User: The target is a winged helix-turn-helix transcriptional regulator from Bacillales.

Target sequence: MDKELVIELERIVREISVIVKRKGRDILNDFPITPPQFTALVWLQEEGDMTIGELSQKMYLACSTMTDLVDRMEKNDVVERVRDTRDRRVVRIHLLDKGVALIQDVMKARQAYLSEVMSHFSEDEIKEILKHLSLLHQEMNK

Starting nanobody, numbered sequentially along the chain: QVQLVESGGGLVQVGGSLRLSCVVSGSIANLNQIGWYRQAPGKRREMVADIFESGITIYAGSVKGRFTISRDNAKKTSYLQMNNVKPEDTGVYYCRLELMEAYWGQGTQVTVSS

Predicted complex (target, then binder):
Amino acid sequence: MDKELVIELERIVREISVIVKRKGRDILNDFPITPPQFTALVWLQEEGDMTIGELSQKMYLACSTMTDLVDRMEKNDVVERVRDTRDRRVVRIHLLDKGVALIQDVMKARQAYLSEVMSHFSEDEIKEILKHLSLLHQEMNK
Amino acid sequence: QVQLVESGGGLVQVGGSLRLSCVVSGSIANLNQIGWYRQAPGKRREMVADIFESGITIYAGSVKGRFTISRDNAKKTSYLQMNNVKPEDTGVYYCRLELMEAYWGQGTQVTVSS
């Protein structure tokens, strides 16, 4: 492995991560949702219904903090609590249509930014970026 | 819990065809990105094919033109059609689902015989 390539790749990945994180926070300023709430909604959309315990573990938040977030999201009709059909003692958080729509609107804004950034790239260049980033992401997400 | 179950592996002659299936179960809304990896004895696990929610596909160079990945979202299933198989295609084939976390199946053996 060429050490100079790894040094530059680490720098570029780190700098991209900072930029994407900052832009994501700026975009959320225009929506009625906080960054932790948005993250919770994405977990629910991607992974399905989850308990507060599961969400708190995924998000590295105390259960009491997660309960407060879920209470606010439920009050805003973006999620609801549902009882597990096989074990009614288990309560799971379910993403509602309003929550799905909110995620979609935030993602459209994020995608519009990325589309503008790549506006001068050819379709072939964009496909190469997608391929290599997907391979890197899959190796990192083992 | 998300679970992936591969099927369709077995013995196939050089130049033959085989179709692998991966059924995803669990409480999930969509198959975001689902794909196939393989591992030959003593080798690293390598990507074979991948398909995005949009329908965009990616193939390893060694299988491009011979293998076709597809998905059926209603059945939560991914397929790998393997045509014109070669001895180097021998290995354990794994299904991988890319959500916030990665999920793997247990694998299905494909053995190409001359």
């Amino acid at each position: 492995m060429d050490k100079e390539l790894v040094i530059e790749l680490e720098r570029i990945v780190r700098e991209i991560s900072v930029i994407v994180k900052r832009k994501g926070r700026d975009i959320l300023n225009d929506f009625p949702i906080t960054p932790p709430q948005f993250t919770a909604l994405v977990w629910l959309q991607e992974e399905g219904d989850m308990t507060i315990g599961e969400l708190s573990q995924k998000m590295y938040l105390a259960c009491s903090t997660m309960t407060d977030l879920v209470d606010r999201m439920e009050k805003n009709d973006v999620v609801e609590r549902v009882r597990d059909t096989r074990d009614r003692r288990v309560v799971r958080i379910h993403l509602l249509d309003k929550g799905v729509a909110l995620i979609q609107d935030v993602m459209k804004a994020r995608q519009a930014y990325l589309s503008e950034v790549m506006s001068h790239f050819s379709e072939d260049e964009i496909k190469e970026i997608l391929k290599h980033l997907s391979l890197l992401h899959q190796e990192m997400n083992k | 819990q998300v679970q992936l179950v591969e099927s369709g592996g077995g013995l196939v002659q050089v130049g033959g065809s085989l179709r692998l299936s991966c059924v995803v179960s669990g409480s999930i809304a969509n198959l975001n990105q689902i794909g196939w990896y393989r591992q030959a004895p003593g080798k690293r696990r390598e990507m074979v094919a991948d398909i995005f929610e949009s329908g965009i596909t990616i193939y390893a160079g060694s299988v491009k033109g011979r293998f076709t990945i597809s998905r059926d979202n209603a059945k939560k299933t991914s397929y790998l059609q393997m045509n014109n198989v070669k001895p180097e295609d021998t290995g354990v084939y794994y299904c991988r689902l890319e959500l916030m976390e990665a999920y793997w199946g247990q694998g299905t053996q494909v053995t190409v015989s001359s």

Model: Every structure and effect described here is computed by a model, not measured.

User: The first trial changes the binder's methionine 100 to phenylalanine. Would you keep it or drop it?

Model: Drop it; predicted binding suffers badly. Met100, in CDR3, lies against the target's Val42, Trp43, Glu46 and Glu47, and its backbone hydrogen-bonds to Glu47. With phenylalanine, the model cannot place the binder reliably. A rigid ring may not fit where the flexible methionine does.

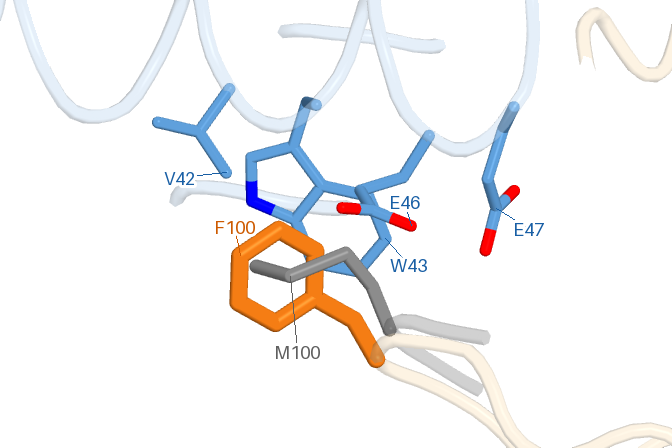
Methionine 100 to phenylalanine beside target Val42, Trp43, Glu46 and Glu47, with the old side chain gray, the new one orange and target residues blue. Throughout, dashed lines are the polar contacts of just the one model drawn; the description keeps to bonds found in a majority of the models.

User: Give a verdict on serine 27 to glutamine: tighter, looser or the same?

Model: About the same, as predicted. Ser27, in CDR1, only grazes the target's Glu47 and Gly48. The longer glutamine also brushes Asp49 but forms nothing firm, so the parent sequence stays.

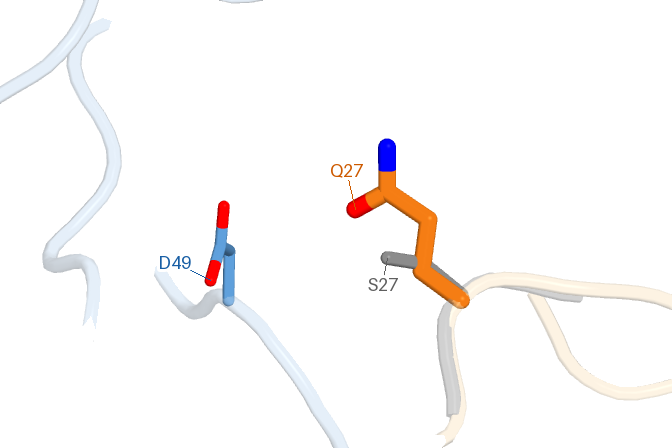
Serine 27 to glutamine near target Asp49.

User: If the binder carried glutamate 101 to lysine, would binding get stronger?

Model: No, it is predicted to weaken sharply. Glu101, in CDR3, rests on the target's Trp43, hydrogen-bonds through its backbone to Glu47 and forms a salt bridge with Lys58. The variant has no dependable docking arrangement, probably because the reversal replaces that attraction with repulsion.

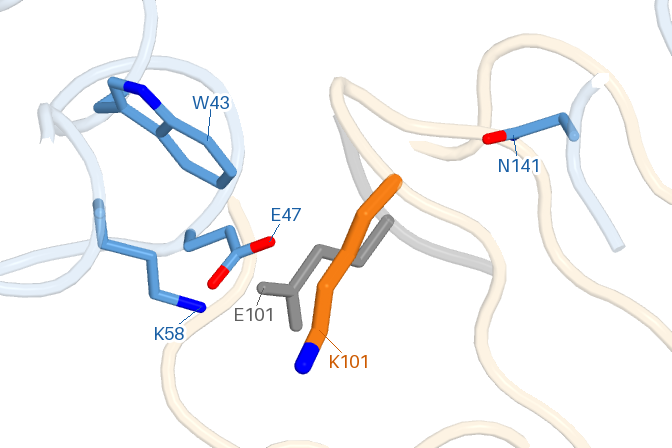
Glutamate 101 to lysine with target Trp43, Glu47, Lys58 and Asn141.

User: Is the combination of asparagine 32 to valine, phenylalanine 52 to leucine and alanine 102 to histidine an improvement?

Model: No, a large predicted regression. In the parent sequence, Asn32 in CDR1 hydrogen-bonds to the target's Glu46, Phe52 in CDR2 leans on the target's Leu130, and Ala102 in CDR3 just reaches the target's Asn141. The variant's placement is uncertain. Valine cannot make that side-chain hydrogen bond and leucine offers less surface than a ring, but the effects cannot be separated.

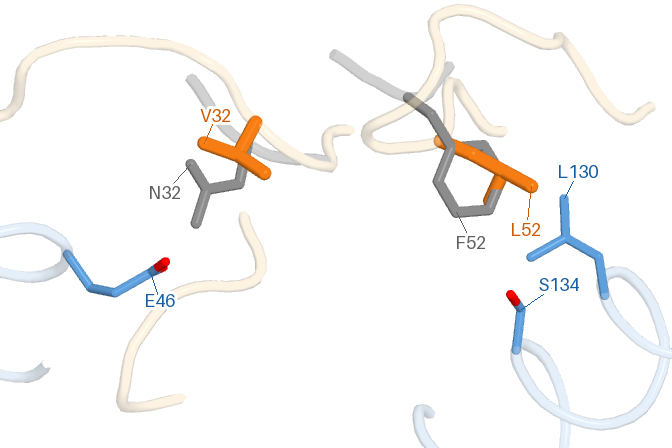
Phenylalanine 52 to leucine and asparagine 32 to valine, laid onto the earlier pose, with target Glu46, Leu130 and Ser134.

User: How is binding affected by leucine 99 to glutamine?

Model: Positively, in the prediction, and this becomes the parent sequence. Leu99, in CDR3, sits against the target's Glu47, whereas glutamine hydrogen-bonds to the backbone of the target's Glu46. A neutral amide plausibly suits this polar stretch better than a hydrocarbon. The binder's Ile28 now meets Glu47, while its framework Arg44 loses both a salt bridge with the target's Glu139 and a like-charge encounter with Lys142.

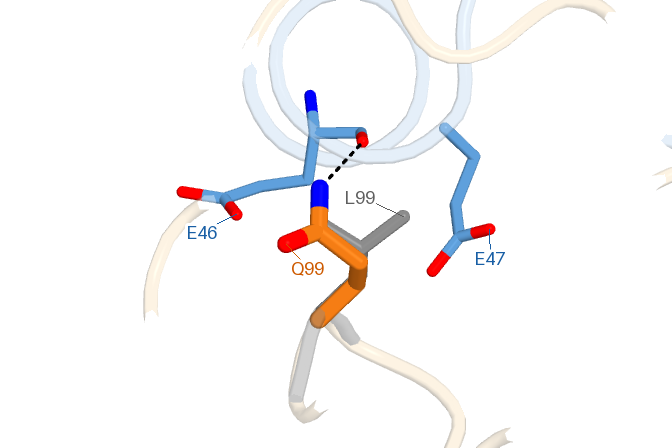
Leucine 99 to glutamine beside target Glu46 and Glu47.

User: Would isoleucine 28 to arginine, phenylalanine 52 to tyrosine and glutamine 99 to leucine together bind less well than the parent sequence?

Model: Yes, less well, the model predicts. The binder shifts position. Arg28 trades isoleucine's contact with the target's Glu47 for contacts with Gln45 and a salt bridge to Asp97. Tyr52 leaves the target's Leu130 for hydrogen bonds with Ser134, His137 and Gln138. Leu99 touches the target's Glu46 without bonding to it, and the binder's Asn32 and Gln33 lose their hydrogen bonds. Undoing the earlier gain at 99 may contribute, though no substitution is isolated.

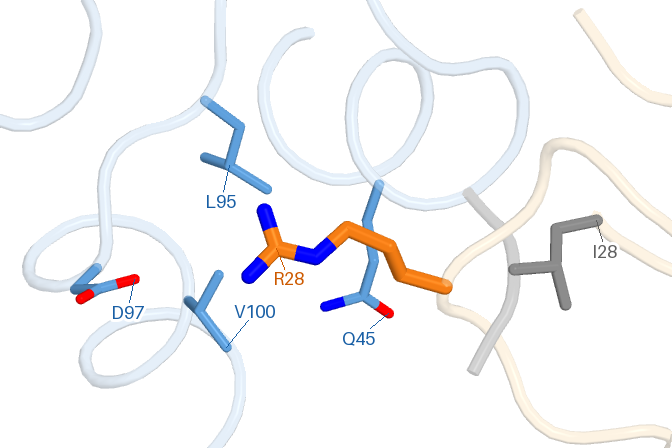
Isoleucine 28 to arginine, with the old binder laid onto the new pose, near target Gln45, Leu95, Asp97 and Val100.

User: Would you keep or drop a variant with serine 27 to glutamine, glutamate 53 to glycine and glutamate 98 to leucine?

Model: Keep it; predicted binding improves, and all three substitutions enter the parent sequence. Glu98, in CDR3, touches the target's His137 and hydrogen-bonds to Asn141. Leucine instead lies along the target's helix at Ser134, His137 and Gln138, perhaps covering it better without burying a charge. Position 27 moves its hydrogen bond from the target's Glu47 backbone to that of Asp49, while position 53, in CDR2, makes no lasting contact either way.

The pose shifts too: the binder's Ala29 and Asn30 gain hydrogen bonds to the target's backbone, while its Asp50 and Arg96 lose bonds to Gln138. Glutamine 27 alone was neutral in the starting design, but credit here remains unassigned.

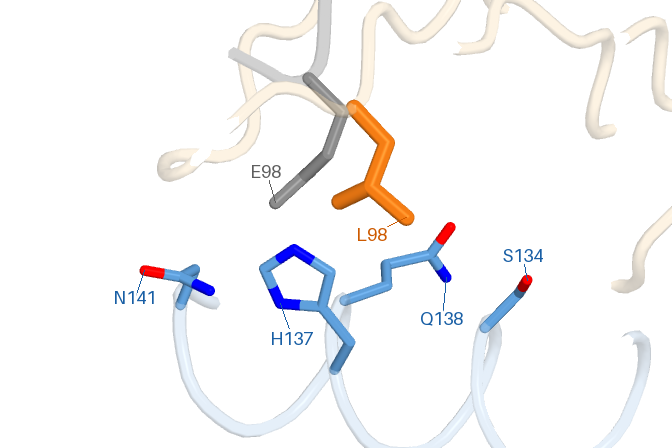
Glutamate 98 to leucine with target Ser134, His137, Gln138 and Asn141.

User: Tighter, looser or the same for threonine 57 to asparagine?

Model: Looser, by prediction, so it is set aside. Thr57, in CDR2, skims the target's Lys127, and asparagine makes no consistent contact. Farther off, the binder's Asn30 loses its bonds to the backbone of the target's Gln45 and Glu46. The local contacts do not explain the decline.

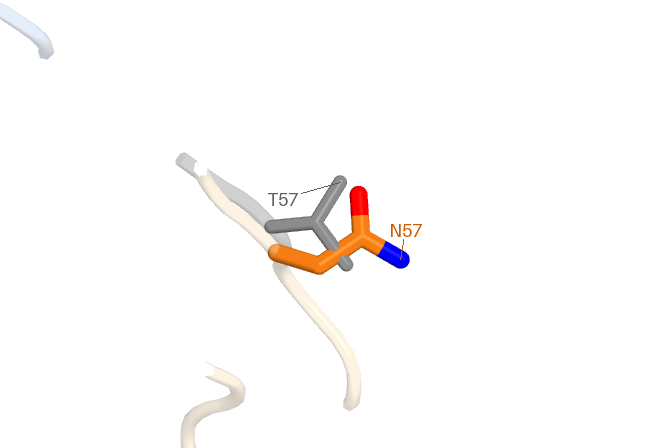
Threonine 57 to asparagine, with no target residue close enough to be drawn.

User: If the binder carried alanine 29 to serine, would binding get stronger?

Model: Yes, it is expected to, making this the new parent sequence. Ala29, in CDR1, has a backbone-to-backbone hydrogen bond with the target's Glu46. Serine has no persistent contact, and the binder's Asn30 also lets go. In exchange, the binder's Gln99 regains its bond to the Glu46 backbone, and Met100 regains its contact and backbone bond with the target's Glu47. The benefit seems indirect, perhaps from CDR1 letting CDR3 settle.

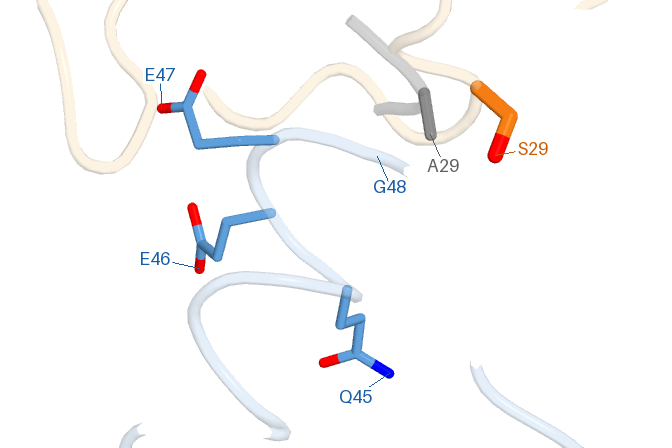
Alanine 29 to serine near target Gln45, Glu46, Glu47 and Gly48.

User: Does glutamine 99 to arginine represent an improvement?

Model: No, a steep regression in predicted binding. Arginine keeps a backbone bond to the target's His137 and swaps glutamine's bond with the Glu46 backbone for a salt bridge with that residue. However, the binder's Asn32 and Met100 lose their bonds to Glu46, and its Ile28 leaves Glu47. The longer, charged side chain may disrupt more than its salt bridge repays.

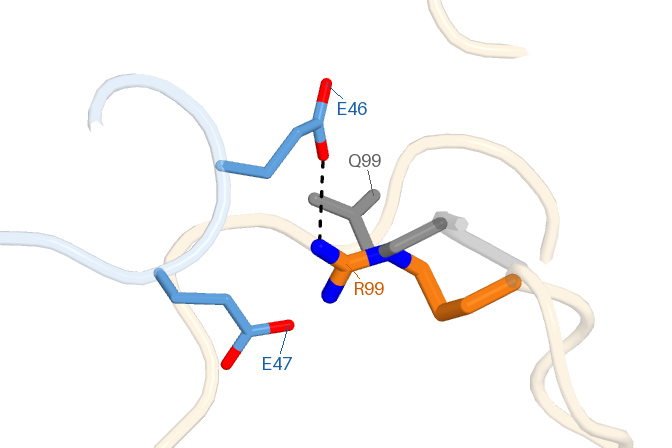
Glutamine 99 to arginine beside target Glu46 and Glu47.

User: How is binding affected by tyrosine 103 to phenylalanine?

Model: Very negatively, according to the model. Tyr103, in CDR3, lies against the target's Glu47 and hydrogen-bonds to it. Phenylalanine, lacking only the hydroxyl, loses steady contact, and the binder's Ile28 and Met100 also come away from Glu47. That hydroxyl appears to hold the glutamate where other binder residues can meet it.

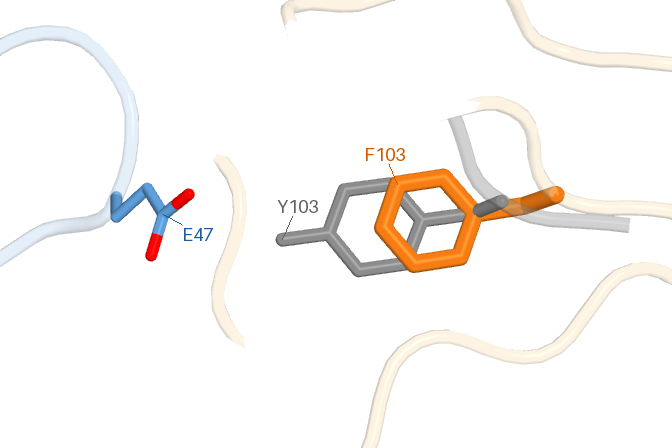
Tyrosine 103 to phenylalanine beside target Glu47.

User: Would asparagine 32 to proline, leucine 98 to isoleucine and glutamate 101 to aspartate bind less well than the parent sequence?

Model: Yes, far less well in the prediction. Pro32 loses asparagine's hydrogen bond to the target's Glu46. Ile98 still touches the target's Gln138 but no longer Ser134 or His137. Asp101 keeps the target's Trp43 and the Lys58 salt bridge but loses Glu47. Branching and length may matter even in conservative substitutions, although proline could equally be responsible.

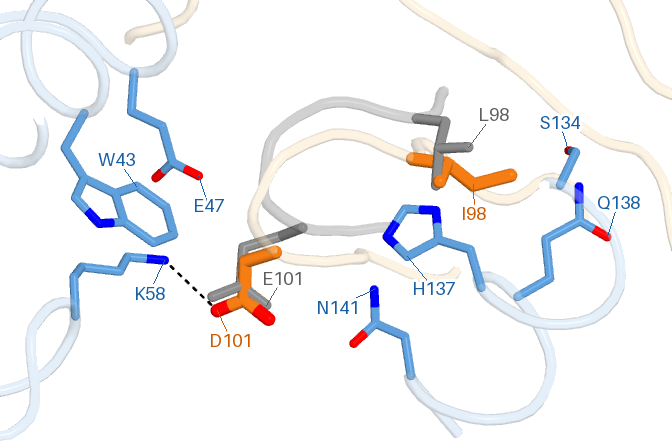
Glutamate 101 to aspartate and leucine 98 to isoleucine with target Trp43, Glu47, Lys58, Ser134, His137 and Gln138.

User: Keep or drop arginine 96 to tyrosine, methionine 100 to tryptophan and glutamate 101 to lysine?

Model: Drop them; modelled binding falls a long way. In CDR3, Tyr96 still touches the target's Gln138 but lacks arginine's hydrogen bond. Trp100 reaches the target's Trp43 and Glu46 but loses Glu47 and most of methionine's backbone bonds. Lys101 abandons the target's Trp43, Glu47 and Lys58 for Asn141. This fits the earlier losses with a ring at 100 and lysine at 101, and leaves the effect of position 96 unknown.

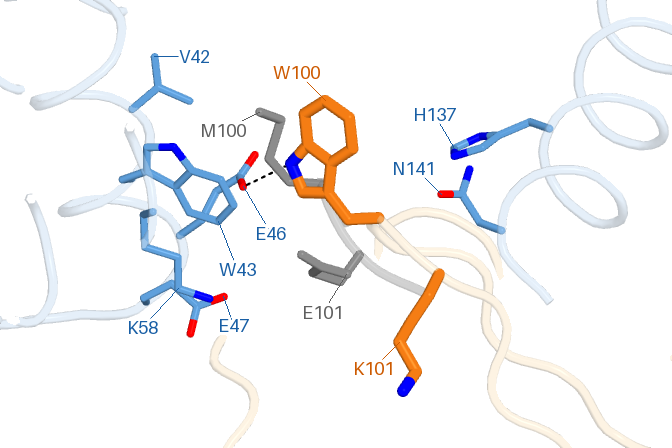
Methionine 100 to tryptophan and glutamate 101 to lysine with target Trp43, Glu46, Glu47, Lys58, His137 and Asn141.

User: What is the verdict on phenylalanine 52 to leucine, isoleucine 56 to valine and threonine 57 to valine?

Model: Much looser, as computed. In the parent sequence's CDR2, Phe52 rests on the target's Leu130, while Ile56 and Thr57 only brush Lys127. The model finds no trustworthy arrangement for the variant. Losing the ring is a plausible cause, but the valines cannot be excluded.

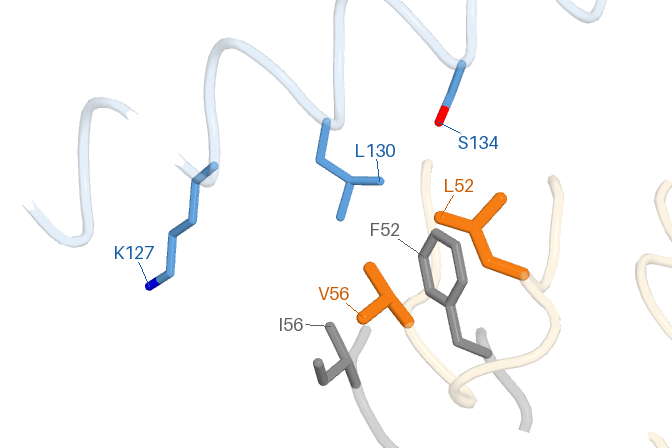
Phenylalanine 52 to leucine and isoleucine 56 to valine near target Lys127, Leu130 and Ser134.

User: With phenylalanine 52 to valine alone, would binding get stronger?

Model: No, it is predicted to weaken greatly. Replacing the ring that meets the target's Leu130 is enough to leave the docking uncertain. Valine is hydrophobic but probably too short to fill that space, consistent with both variants carrying leucine there.

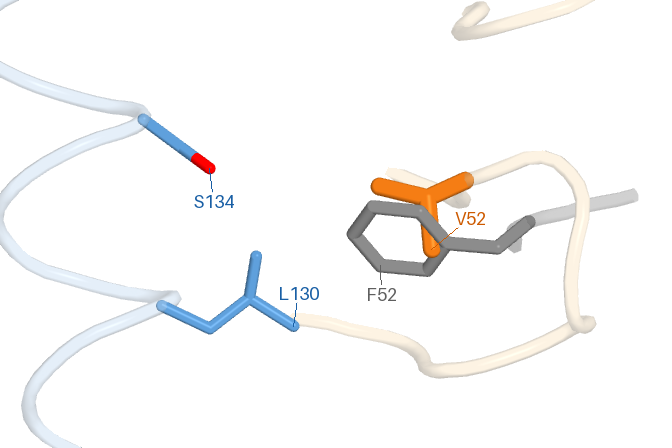
Phenylalanine 52 to valine near target Leu130 and Ser134.

User: Are isoleucine 28 to valine, leucine 98 to valine and alanine 102 to serine together an improvement?

Model: No, a major predicted regression. In the parent sequence, Ile28 touches the target's Glu47, Leu98 covers Ser134, His137 and Gln138, and Ala102 meets Gln138. The variant cannot be positioned with confidence. Shorter side chains may leave gaps and serine adds polarity, but none is tested alone.

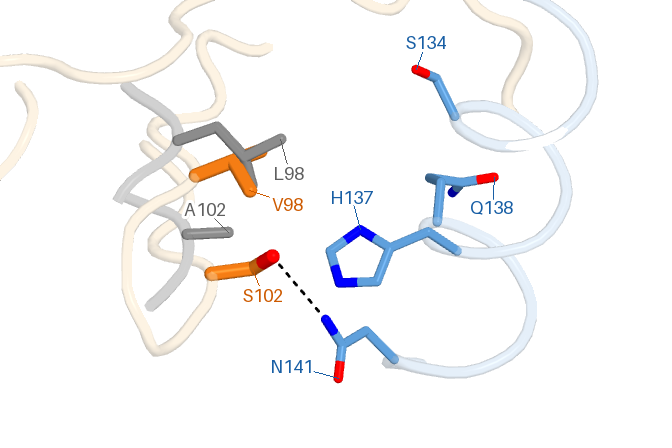
Leucine 98 to valine and alanine 102 to serine with target Ser134, His137, Gln138 and Asn141.

User: Which design comes out best, and what does this target want?

Model: The best carries serine 27 to glutamine, alanine 29 to serine, glutamate 53 to glycine, glutamate 98 to leucine and leucine 99 to glutamine. It is predicted to bind far better than the start, with a confidently modelled interface.

Final sequence: QVQLVESGGGLVQVGGSLRLSCVVSGQISNLNQIGWYRQAPGKRREMVADIFGSGITIYAGSVKGRFTISRDNAKKTSYLQMNNVKPEDTGVYYCRLLQMEAYWGQGTQVTVSS

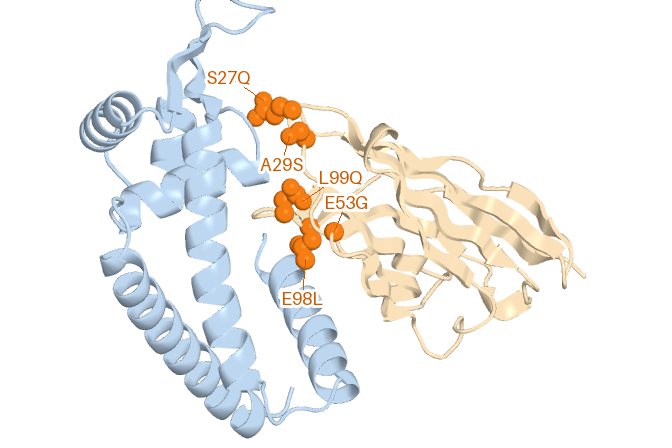
The final complex, with the target pale blue, the binder pale orange and side chains that differ from the start as orange spheres.

The predictions favor a CDR3 that bridges the target's patch at Trp43, Glu46 and Glu47 and its helix around Ser134 to Gln138. At the first patch, they favor a neutral amide at binder position 99, flexible methionine at 100, glutamate at 101 facing the target's Lys58, and tyrosine's hydroxyl at 103 for the target's Glu47. Serine at binder position 29 seems to help indirectly.

Along the helix, they favor the binder's Phe52 against the target's Leu130. The binder's Leu98, Arg96, Ile28 and Asn32 also look worth keeping, though the evidence comes only from combined substitutions.

They argue against rings at binder position 100, positive charge at 99 or 101, a smaller side chain at 52, asparagine at 57 and removing the hydroxyl at 103. A new salt bridge is not favored when it costs the hydrogen bonds around the target's Glu46.